Substitutions in a minibinder against Yersinia ruckeri tail fiber assembly protein p37

The target was tail fiber assembly protein p37 from Yersinia ruckeri, possibly a single domain of it.

Target sequence: MGNYVWSAQNRVFLAEALLPSYDDAGWNLSDIIKIDDSIYIEFNGNPPVGKQRGVINGMPAWVDLPPPTSGELISSANAEKSRLKSIADSGIEWRQDAVNDGSASDREIADLAAWRKYRVALMRIDTSKAPDIEWPLKPE

Starting binder sequence: FEQMRVYADAIINQVRIVGDEEYKRRAEEYIDKIFDLIDAGDFEAAEREKEEFLRFLKEVIRKAFEVRQ

Computed backbone of the complex, before any changes:
Amino acid sequence: MGNYVWSAQNRVFLAEALLPSYDDAGWNLSDIIKIDDSIYIEFNGNPPVGKQRGVINGMPAWVDLPPPTSGELISSANAEKSRLKSIADSGIEWRQDAVNDGSASDREIADLAAWRKYRVALMRIDTSKAPDIEWPLKPE
Amino acid sequence: FEQMRVYADAIINQVRIVGDEEYKRRAEEYIDKIFDLIDAGDFEAAEREKEEFLRFLKEVIRKAFEVRQ
């Protein structure tokens, strides 16, 4: 049983019961088609990885994402650098606390040194060269 | 109250178009309150809240059209 219509030109699903409200608001409803609820459930949700909602033959469909722009790649690299720095900061902070307290294990001392080296390498990354970035290996 | 799932889905779709967190927050509050009242068996209160929700939904539909212009 269908509760929804699809408008390809508006790229939206509309509840059939609300069509008078859409019409009153000024939406162009000339291209609506009634669809099965299974189509709504599939294509109203979150897109699969690498896909976006699009239109094929007047129907909703998952289509490939466009390639990212240079600016998007740089922005994504900056976000990743910031995320990795936060992880390194946390790992360094508590291990340094253990060293200062005199309770650090040999493994914790070695890990602290590895995380500090990692953080230095990370901060030297030039993200303006995305996607050509050689990320340092995170310590274990 | 059999159509509330459809109306809940509809407003979530429309607030996505509007892109305003206040509209999203209000929509979620209406949905939660209505379903809580139904679960508690207070159907008279649920119906009153549904009427307010439908007025809000029409407001969101108009706003979504304006954003698309």

Every gain, loss and unchanged result described here, like every structure, was computed rather than measured.

The first round introduced p.Asn13Asp into the binder, and the predicted effect was neutral. Asn13, in helix 1, hydrogen-bonded to target Tyr40 and Asn44, and the similarly shaped aspartate kept both bonds. The added charge found no partner, and the starting design remained the parent sequence.

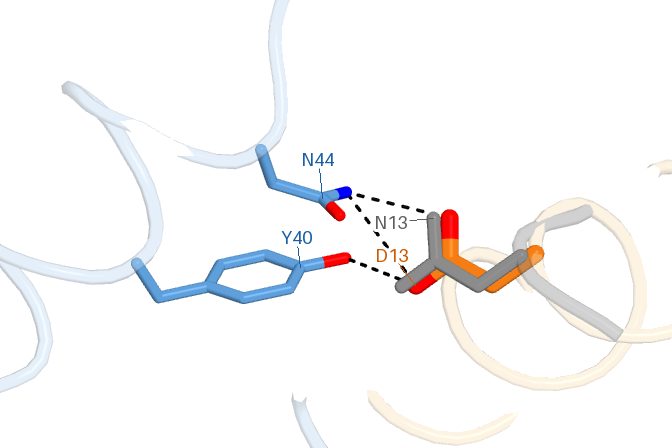
The p.Asn13Asp substitution beside target Tyr40 and Asn44, with the old side chain in gray, the new one in orange and target residues in blue. Throughout, dashed lines are the polar contacts of just the one model drawn; the discussion ignores those that don't recur across predictions.

Round 2 combined p.Phe65Tyr/p.Arg68Tyr in helix 3 and was inferior by the score. Tyr65 kept the phenylalanine's contacts with target Ala25, Gly26 and Trp27 and added a hydrogen bond to the Gly26 backbone. Tyr68 preserved the arginine's bond to the target Asn10 backbone while also lying against Asn10 and Trp27. These added contacts did not explain the loss, which could not be assigned to either substitution.

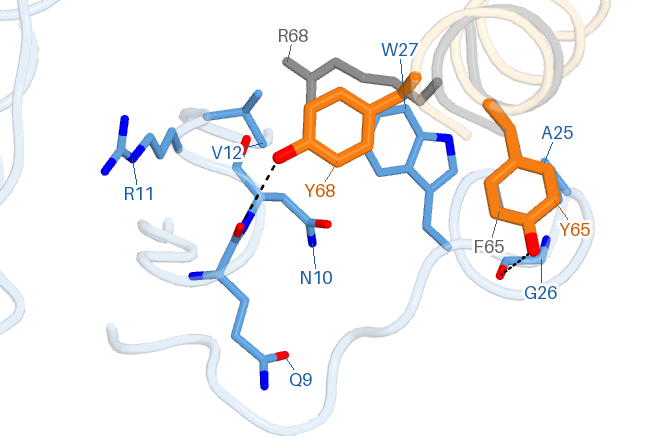
The p.Phe65Tyr/p.Arg68Tyr pair with target residues including Asn10, Ala25, Gly26 and Trp27.

For p.Arg68Phe alone, in round 3, the predicted effect was negative. The ring rested against target Asn10 and Trp27 but could not donate a hydrogen bond to the Asn10 backbone. Since tyrosine had kept that bond in a variant that also lost ground, arginine's charge or flexibility may have mattered as well.

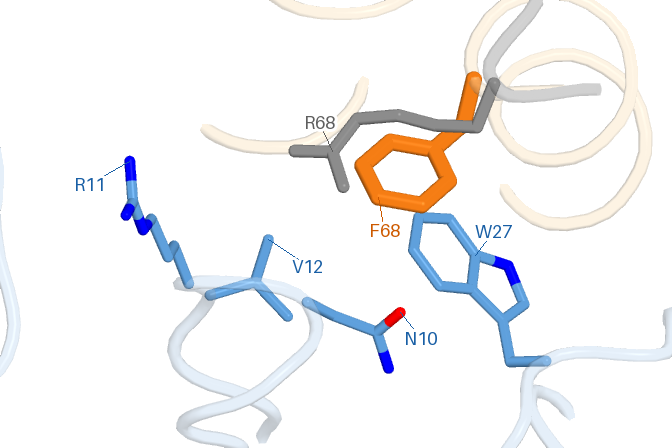
The p.Arg68Phe substitution near target Asn10, Arg11, Val12 and Trp27.

In round 4, p.Ile34Val left the score essentially unchanged. Neither side chain at this helix 2 position made lasting contact with the target, and the binder apparently tolerated having one carbon fewer there.

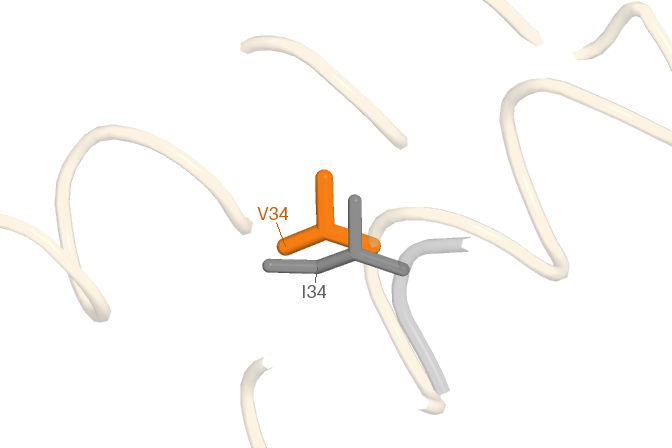
The p.Ile34Val substitution, with no target residue near enough to draw.

Round 5 brought p.Gln14Met/p.Leu57Gln, and the predicted effect was positive. In helix 1, Gln14 had both touched and hydrogen-bonded to target Tyr22. Methionine gave up the bond but reached Trp27 as well as Tyr22, and a flexible, nonpolar side chain plausibly suited those two aromatic rings. In helix 3, Gln57 lay against target Leu18 as the leucine had. The contacts pointed toward Met14, although neither change was tested alone, and both passed into the new parent sequence.

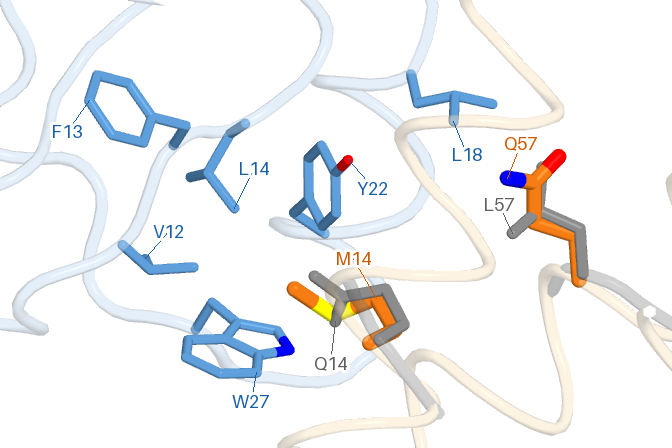
The p.Gln14Met/p.Leu57Gln pair with target residues including Leu18, Tyr22 and Trp27.

With p.Lys58Arg/p.Ile61Tyr, round 6 was far inferior by the score. The variant could not be placed reliably on the target, so it had no contacts to interpret. In the parent sequence, Lys58 only grazed target Ser21, whereas Ile61 sat against Ser21 and Tyr22 and made a hydrogen bond to Trp27 involving the backbone. A tyrosine may have been too bulky for that site, though a contribution from Arg58 could not be excluded.

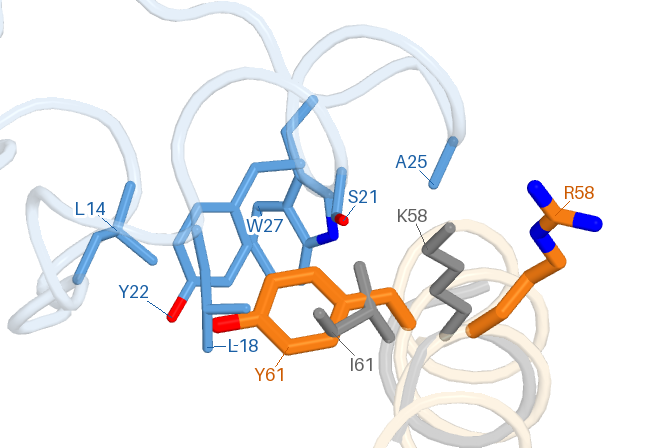
The p.Lys58Arg/p.Ile61Tyr variant laid onto the earlier pose, near target Leu18, Ser21, Tyr22, Ala25 and Trp27.

The predicted effect of p.Tyr7Phe/p.Arg16Glu, in round 7, was neutral. Phe7 kept the tyrosine's contact with target Leu18 and added Ala17, while Glu16 lost the arginine's faint contact with target Asn44. Binder Asp9 also came against target Tyr40. Unless the effects cancelled, neither the hydroxyl at position 7 nor the positive charge at 16 contributed much in this background.

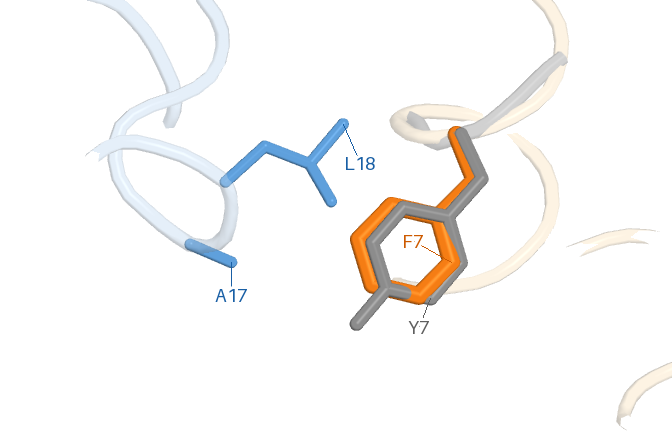
The p.Tyr7Phe substitution beside target Ala17 and Leu18.

Round 8 tried p.Asp9Arg/p.Lys58Thr, with a strongly negative predicted effect. No trustworthy binding arrangement emerged. Asp9, in helix 1, had hydrogen-bonded to target Tyr4, and a long cation would be a poor replacement for that short acceptor. Still, Lys58 had now been replaced in two severely impaired variants, so its marginal contact with target Ser21 did not clear it of responsibility.

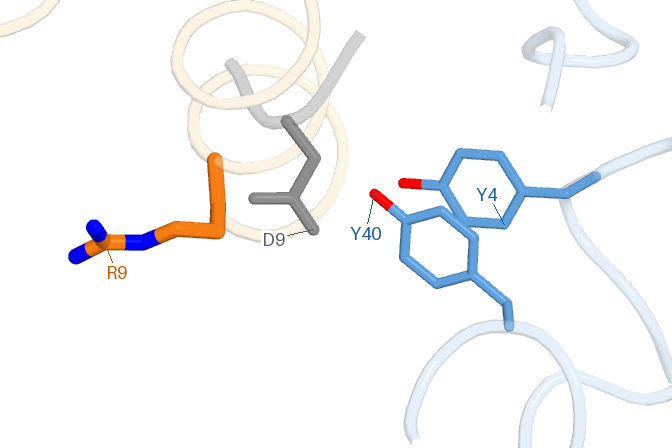
The p.Asp9Arg substitution laid onto the earlier pose, beside target Tyr4 and Tyr40.

Round 9, p.Ile61Val, came out about level with the parent sequence. Valine kept the contact with target Tyr22 and the backbone-mediated bond to Trp27 but no longer reached Ser21, which instead hydrogen-bonded to binder Gln57. A slightly smaller branched side chain thus seemed acceptable, though it offered no advantage and Ile61 stayed.

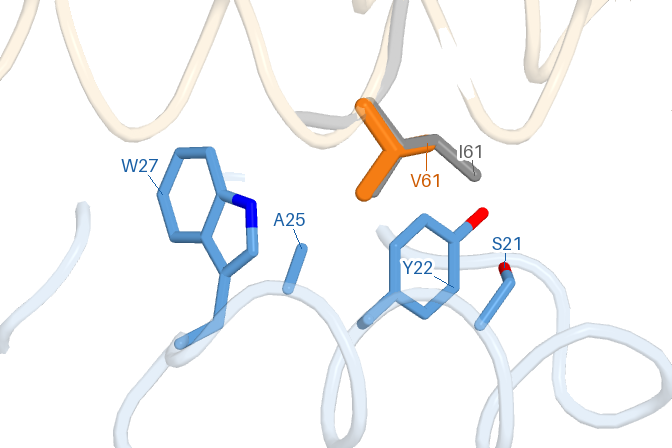
The p.Ile61Val substitution among target Ser21, Tyr22, Ala25 and Trp27.

In round 10, p.Ile61Phe/p.Arg62Gly proved markedly inferior by the score, and the modelled placement was too uncertain to read. Both variants with a ring at position 61 had now fared badly while valine was tolerated, consistent with limited room beside target Ser21 and Tyr22. Arg62 had only brushed target Asp24 and Ala25, but glycine could have destabilized helix 3, so the ring was not the only suspect.

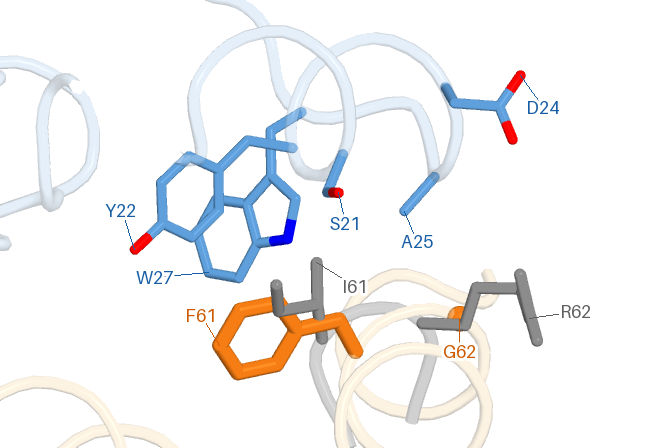
The p.Ile61Phe/p.Arg62Gly variant laid onto the earlier pose, near target Ser21, Tyr22, Asp24, Ala25 and Trp27.

Round 11 paired p.Tyr7Phe/p.Met14Gln, and the predicted effect was negative. Gln14 recovered its hydrogen bond to target Tyr22 but lost methionine's contact with Trp27. As in round 7, Phe7 touched target Ala17 and Leu18, and binder Asp9 met target Tyr40. Because Phe7 had been tolerated in that earlier pair, the reversion was the likelier cause, suggesting that nonpolar contact with both rings was worth more than a hydrogen bond to one.

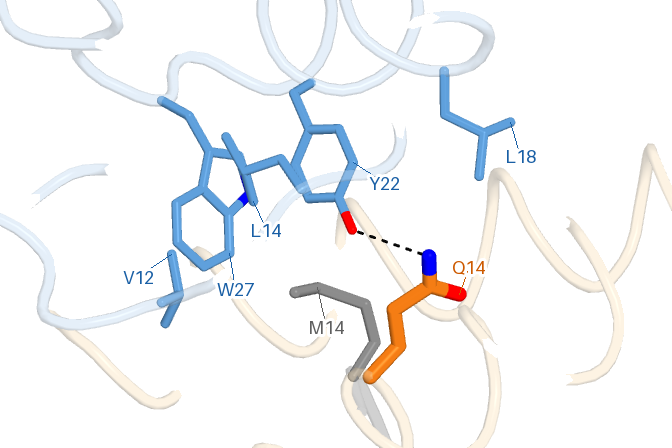
The p.Met14Gln substitution with target residues including Tyr22 and Trp27.

Round 12 returned to p.Asn13Asp, and the variant was superior by the score. This time the residue left target Tyr40 and Asn44 to lie against Val12, hydrogen-bond to the Phe13 backbone and form a salt bridge with Arg53. The neighboring contacts shifted too: binder Met14 reached target Val12, Arg16 bonded to the Asn44 backbone and Arg68 settled against Trp27, while binder Tyr7 and Gln57 withdrew from Leu18.

The carboxylate now had a positive partner, which probably explained the difference from round 1. The only intervening sequence changes were Met14 and Gln57, so the benefit appeared to depend on one or both. Asp13 joined them in the parent sequence.

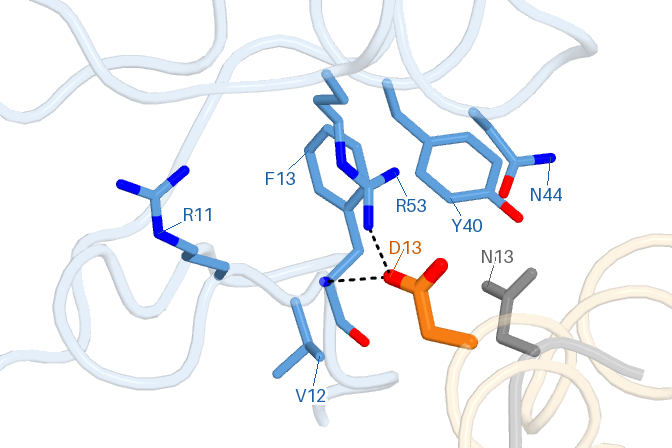
The p.Asn13Asp substitution with target Arg11, Val12, Phe13, Tyr40, Asn44 and Arg53.

The predicted effect of p.Val6Thr in round 13 was negative. Val6 had only skimmed target Asn3 and Tyr4, whereas threonine sat against Tyr4 with a hydrogen bond involving the backbone, and binder Tyr7 regained target Leu18. The contacts offered no clear reason for the decline, although placing a polar group where a methyl had been may have carried a cost.

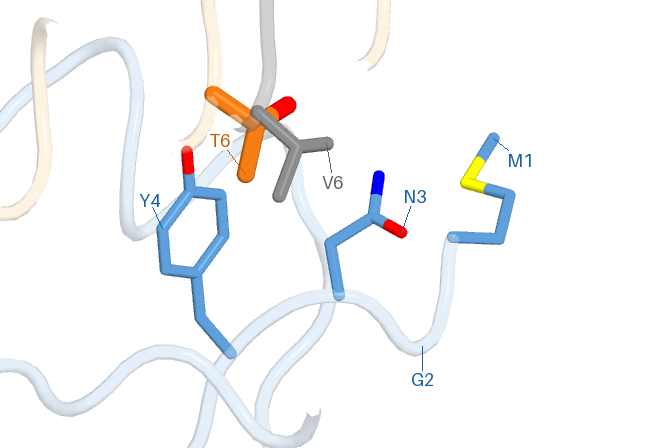
The p.Val6Thr substitution beside target Met1, Gly2, Asn3 and Tyr4.

Round 14 tested p.Ile11Leu/p.Arg16Lys and made no appreciable difference to the score. Leu11 lost the isoleucine's slight contacts with target Leu18 and Tyr22. Lys16 lost the bond to the target Asn44 backbone but also escaped the arginine's close approach to the like-charged target Arg53. Binder Asp13 traded its Val12, Phe13 and Arg53 contacts for a bond to target Tyr40, and binder Tyr7 met target Ala17 and Leu18. The level result cautioned against treating the salt bridge as indispensable.

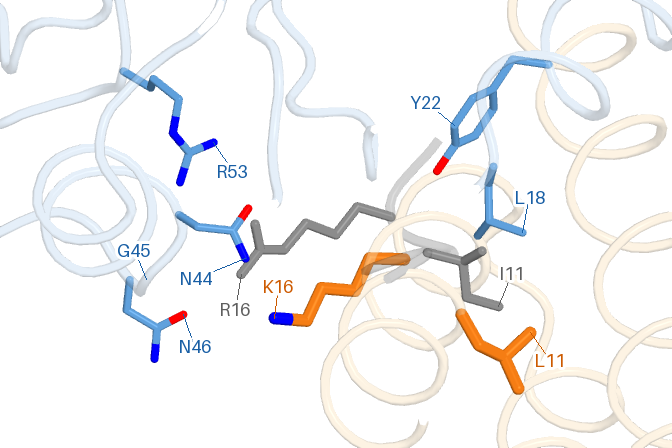
The p.Ile11Leu/p.Arg16Lys pair with target residues including Leu18, Tyr22, Asn44 and Arg53.

In round 15, p.Tyr7Leu was inferior by the score. Tyr7 had no persistent target contact in the parent sequence, while leucine reached target Leu18. Binder Asp9, Ala10 and Gln57 gained contacts with target Tyr40, Ala15 and Leu18, respectively, but binder Arg68 came away from Trp27. That loss may have mattered, though the contacts gave no firm explanation.

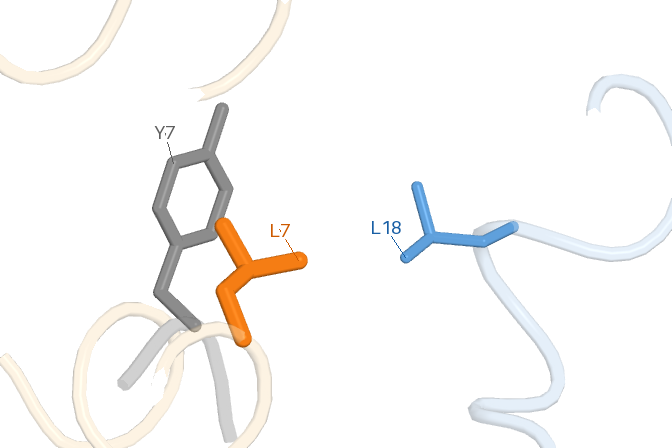
The p.Tyr7Leu substitution beside target Leu18.

Round 16 isolated p.Arg16Lys, whose predicted effect was negative. Lysine made no stable target contact, forfeiting the bond to the Asn44 backbone, while binder Asp9 gained a contact with target Tyr40. Arginine's bond may have outweighed its repulsion from target Arg53. Its value seemed conditional, however, since lysine was tolerated alongside Leu11, as was glutamate in round 7, before the bond had formed.

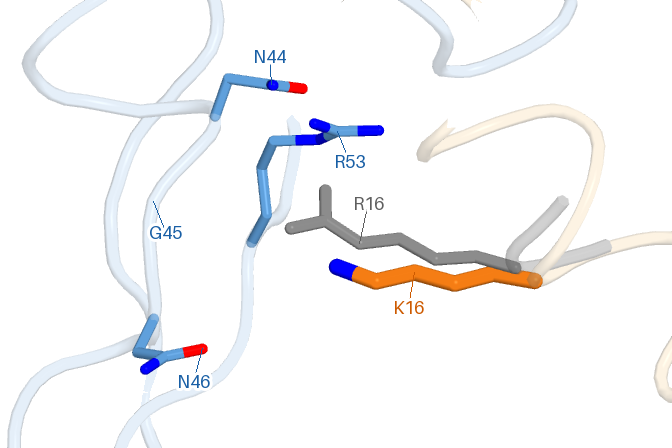
The p.Arg16Lys substitution near target Asn44, Gly45, Asn46 and Arg53.

Round 17 made p.Lys24Glu, which was inferior to the parent sequence by the score. Neither residue at this helix 2 position engaged the target. Elsewhere, binder Tyr7 gained target Ala17 and Leu18, and binder Asp9 bonded to target Tyr4. Any cost of reversing the charge was presumably indirect, as the contacts did not account for it.

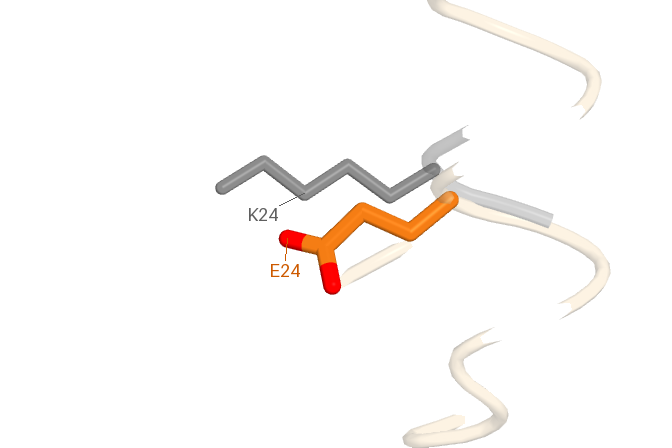
The p.Lys24Glu substitution, with no target residue within drawing range.

Round 18 combined p.Tyr7Leu/p.Lys24Glu, and the predicted effect was neutral. Both positions stayed clear of the target, and the only new contact was between binder Asp9 and target Tyr40. Each substitution had been unfavorable alone, so their effects did not simply add, for reasons the contacts left unclear.

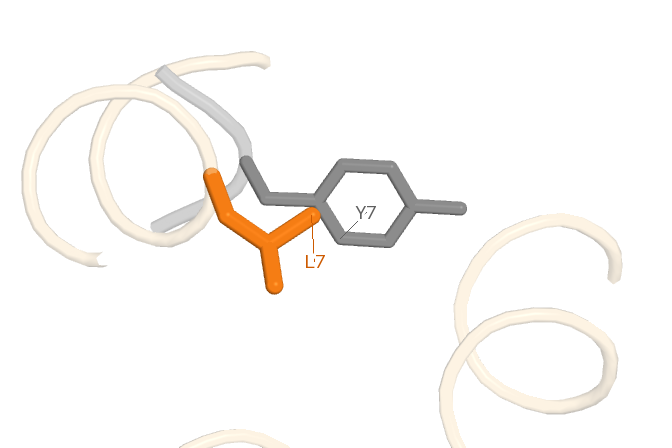
The p.Tyr7Leu substitution, with no target residue close enough to show.

The best design overall was the round 12 variant, carrying p.Asn13Asp/p.Gln14Met/p.Leu57Gln. It was far superior to the starting design by the score, and its interface was predicted with confidence.

Final binder sequence: FEQMRVYADAIIDMVRIVGDEEYKRRAEEYIDKIFDLIDAGDFEAAEREKEEFLRFQKEVIRKAFEVRQ

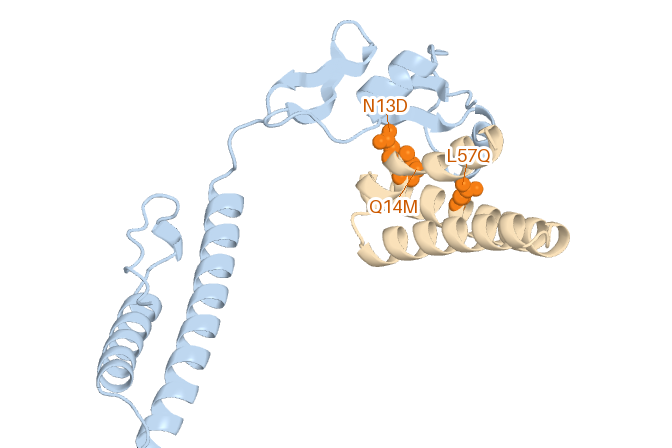
The final complex, with the target in pale blue, the binder in pale orange and the side chains that differ from the start as orange spheres.

The predictions favored a binder that used helices 1 and 3 to cover the target's nonpolar surface around Tyr22 and Trp27. That meant a flexible hydrophobic side chain at position 14, with methionine reaching target Val12, Tyr22 and Trp27, and a compact branched one at 61, isoleucine or valine. Phe65 covered target Ala25, Gly26 and Trp27, with binder Arg62 also against Ala25. Gln57 travelled with Met14, but its own value was never established.

Around this patch, the predictions favored particular polar partners. With Met14 and Gln57 in place, position 13 preferred a short acid able to reach target Arg53 and the Phe13 backbone. Arginines at 16 and 68 bonded to the target backbone at Asn44 and Asn10, and binder Asp9 made a backbone-mediated bond to target Tyr40.

The predictions disfavored aromatic rings at 68 and, as single changes, threonine at 6, leucine at 7, lysine at 16 and glutamate at 24. The largest losses came with rings at 61, arginine at 9, glycine at 62 and replacements of Lys58, although these were seen only in pairs. Extra contacts, particularly with target Leu18, were not in themselves a sign of stronger predicted binding.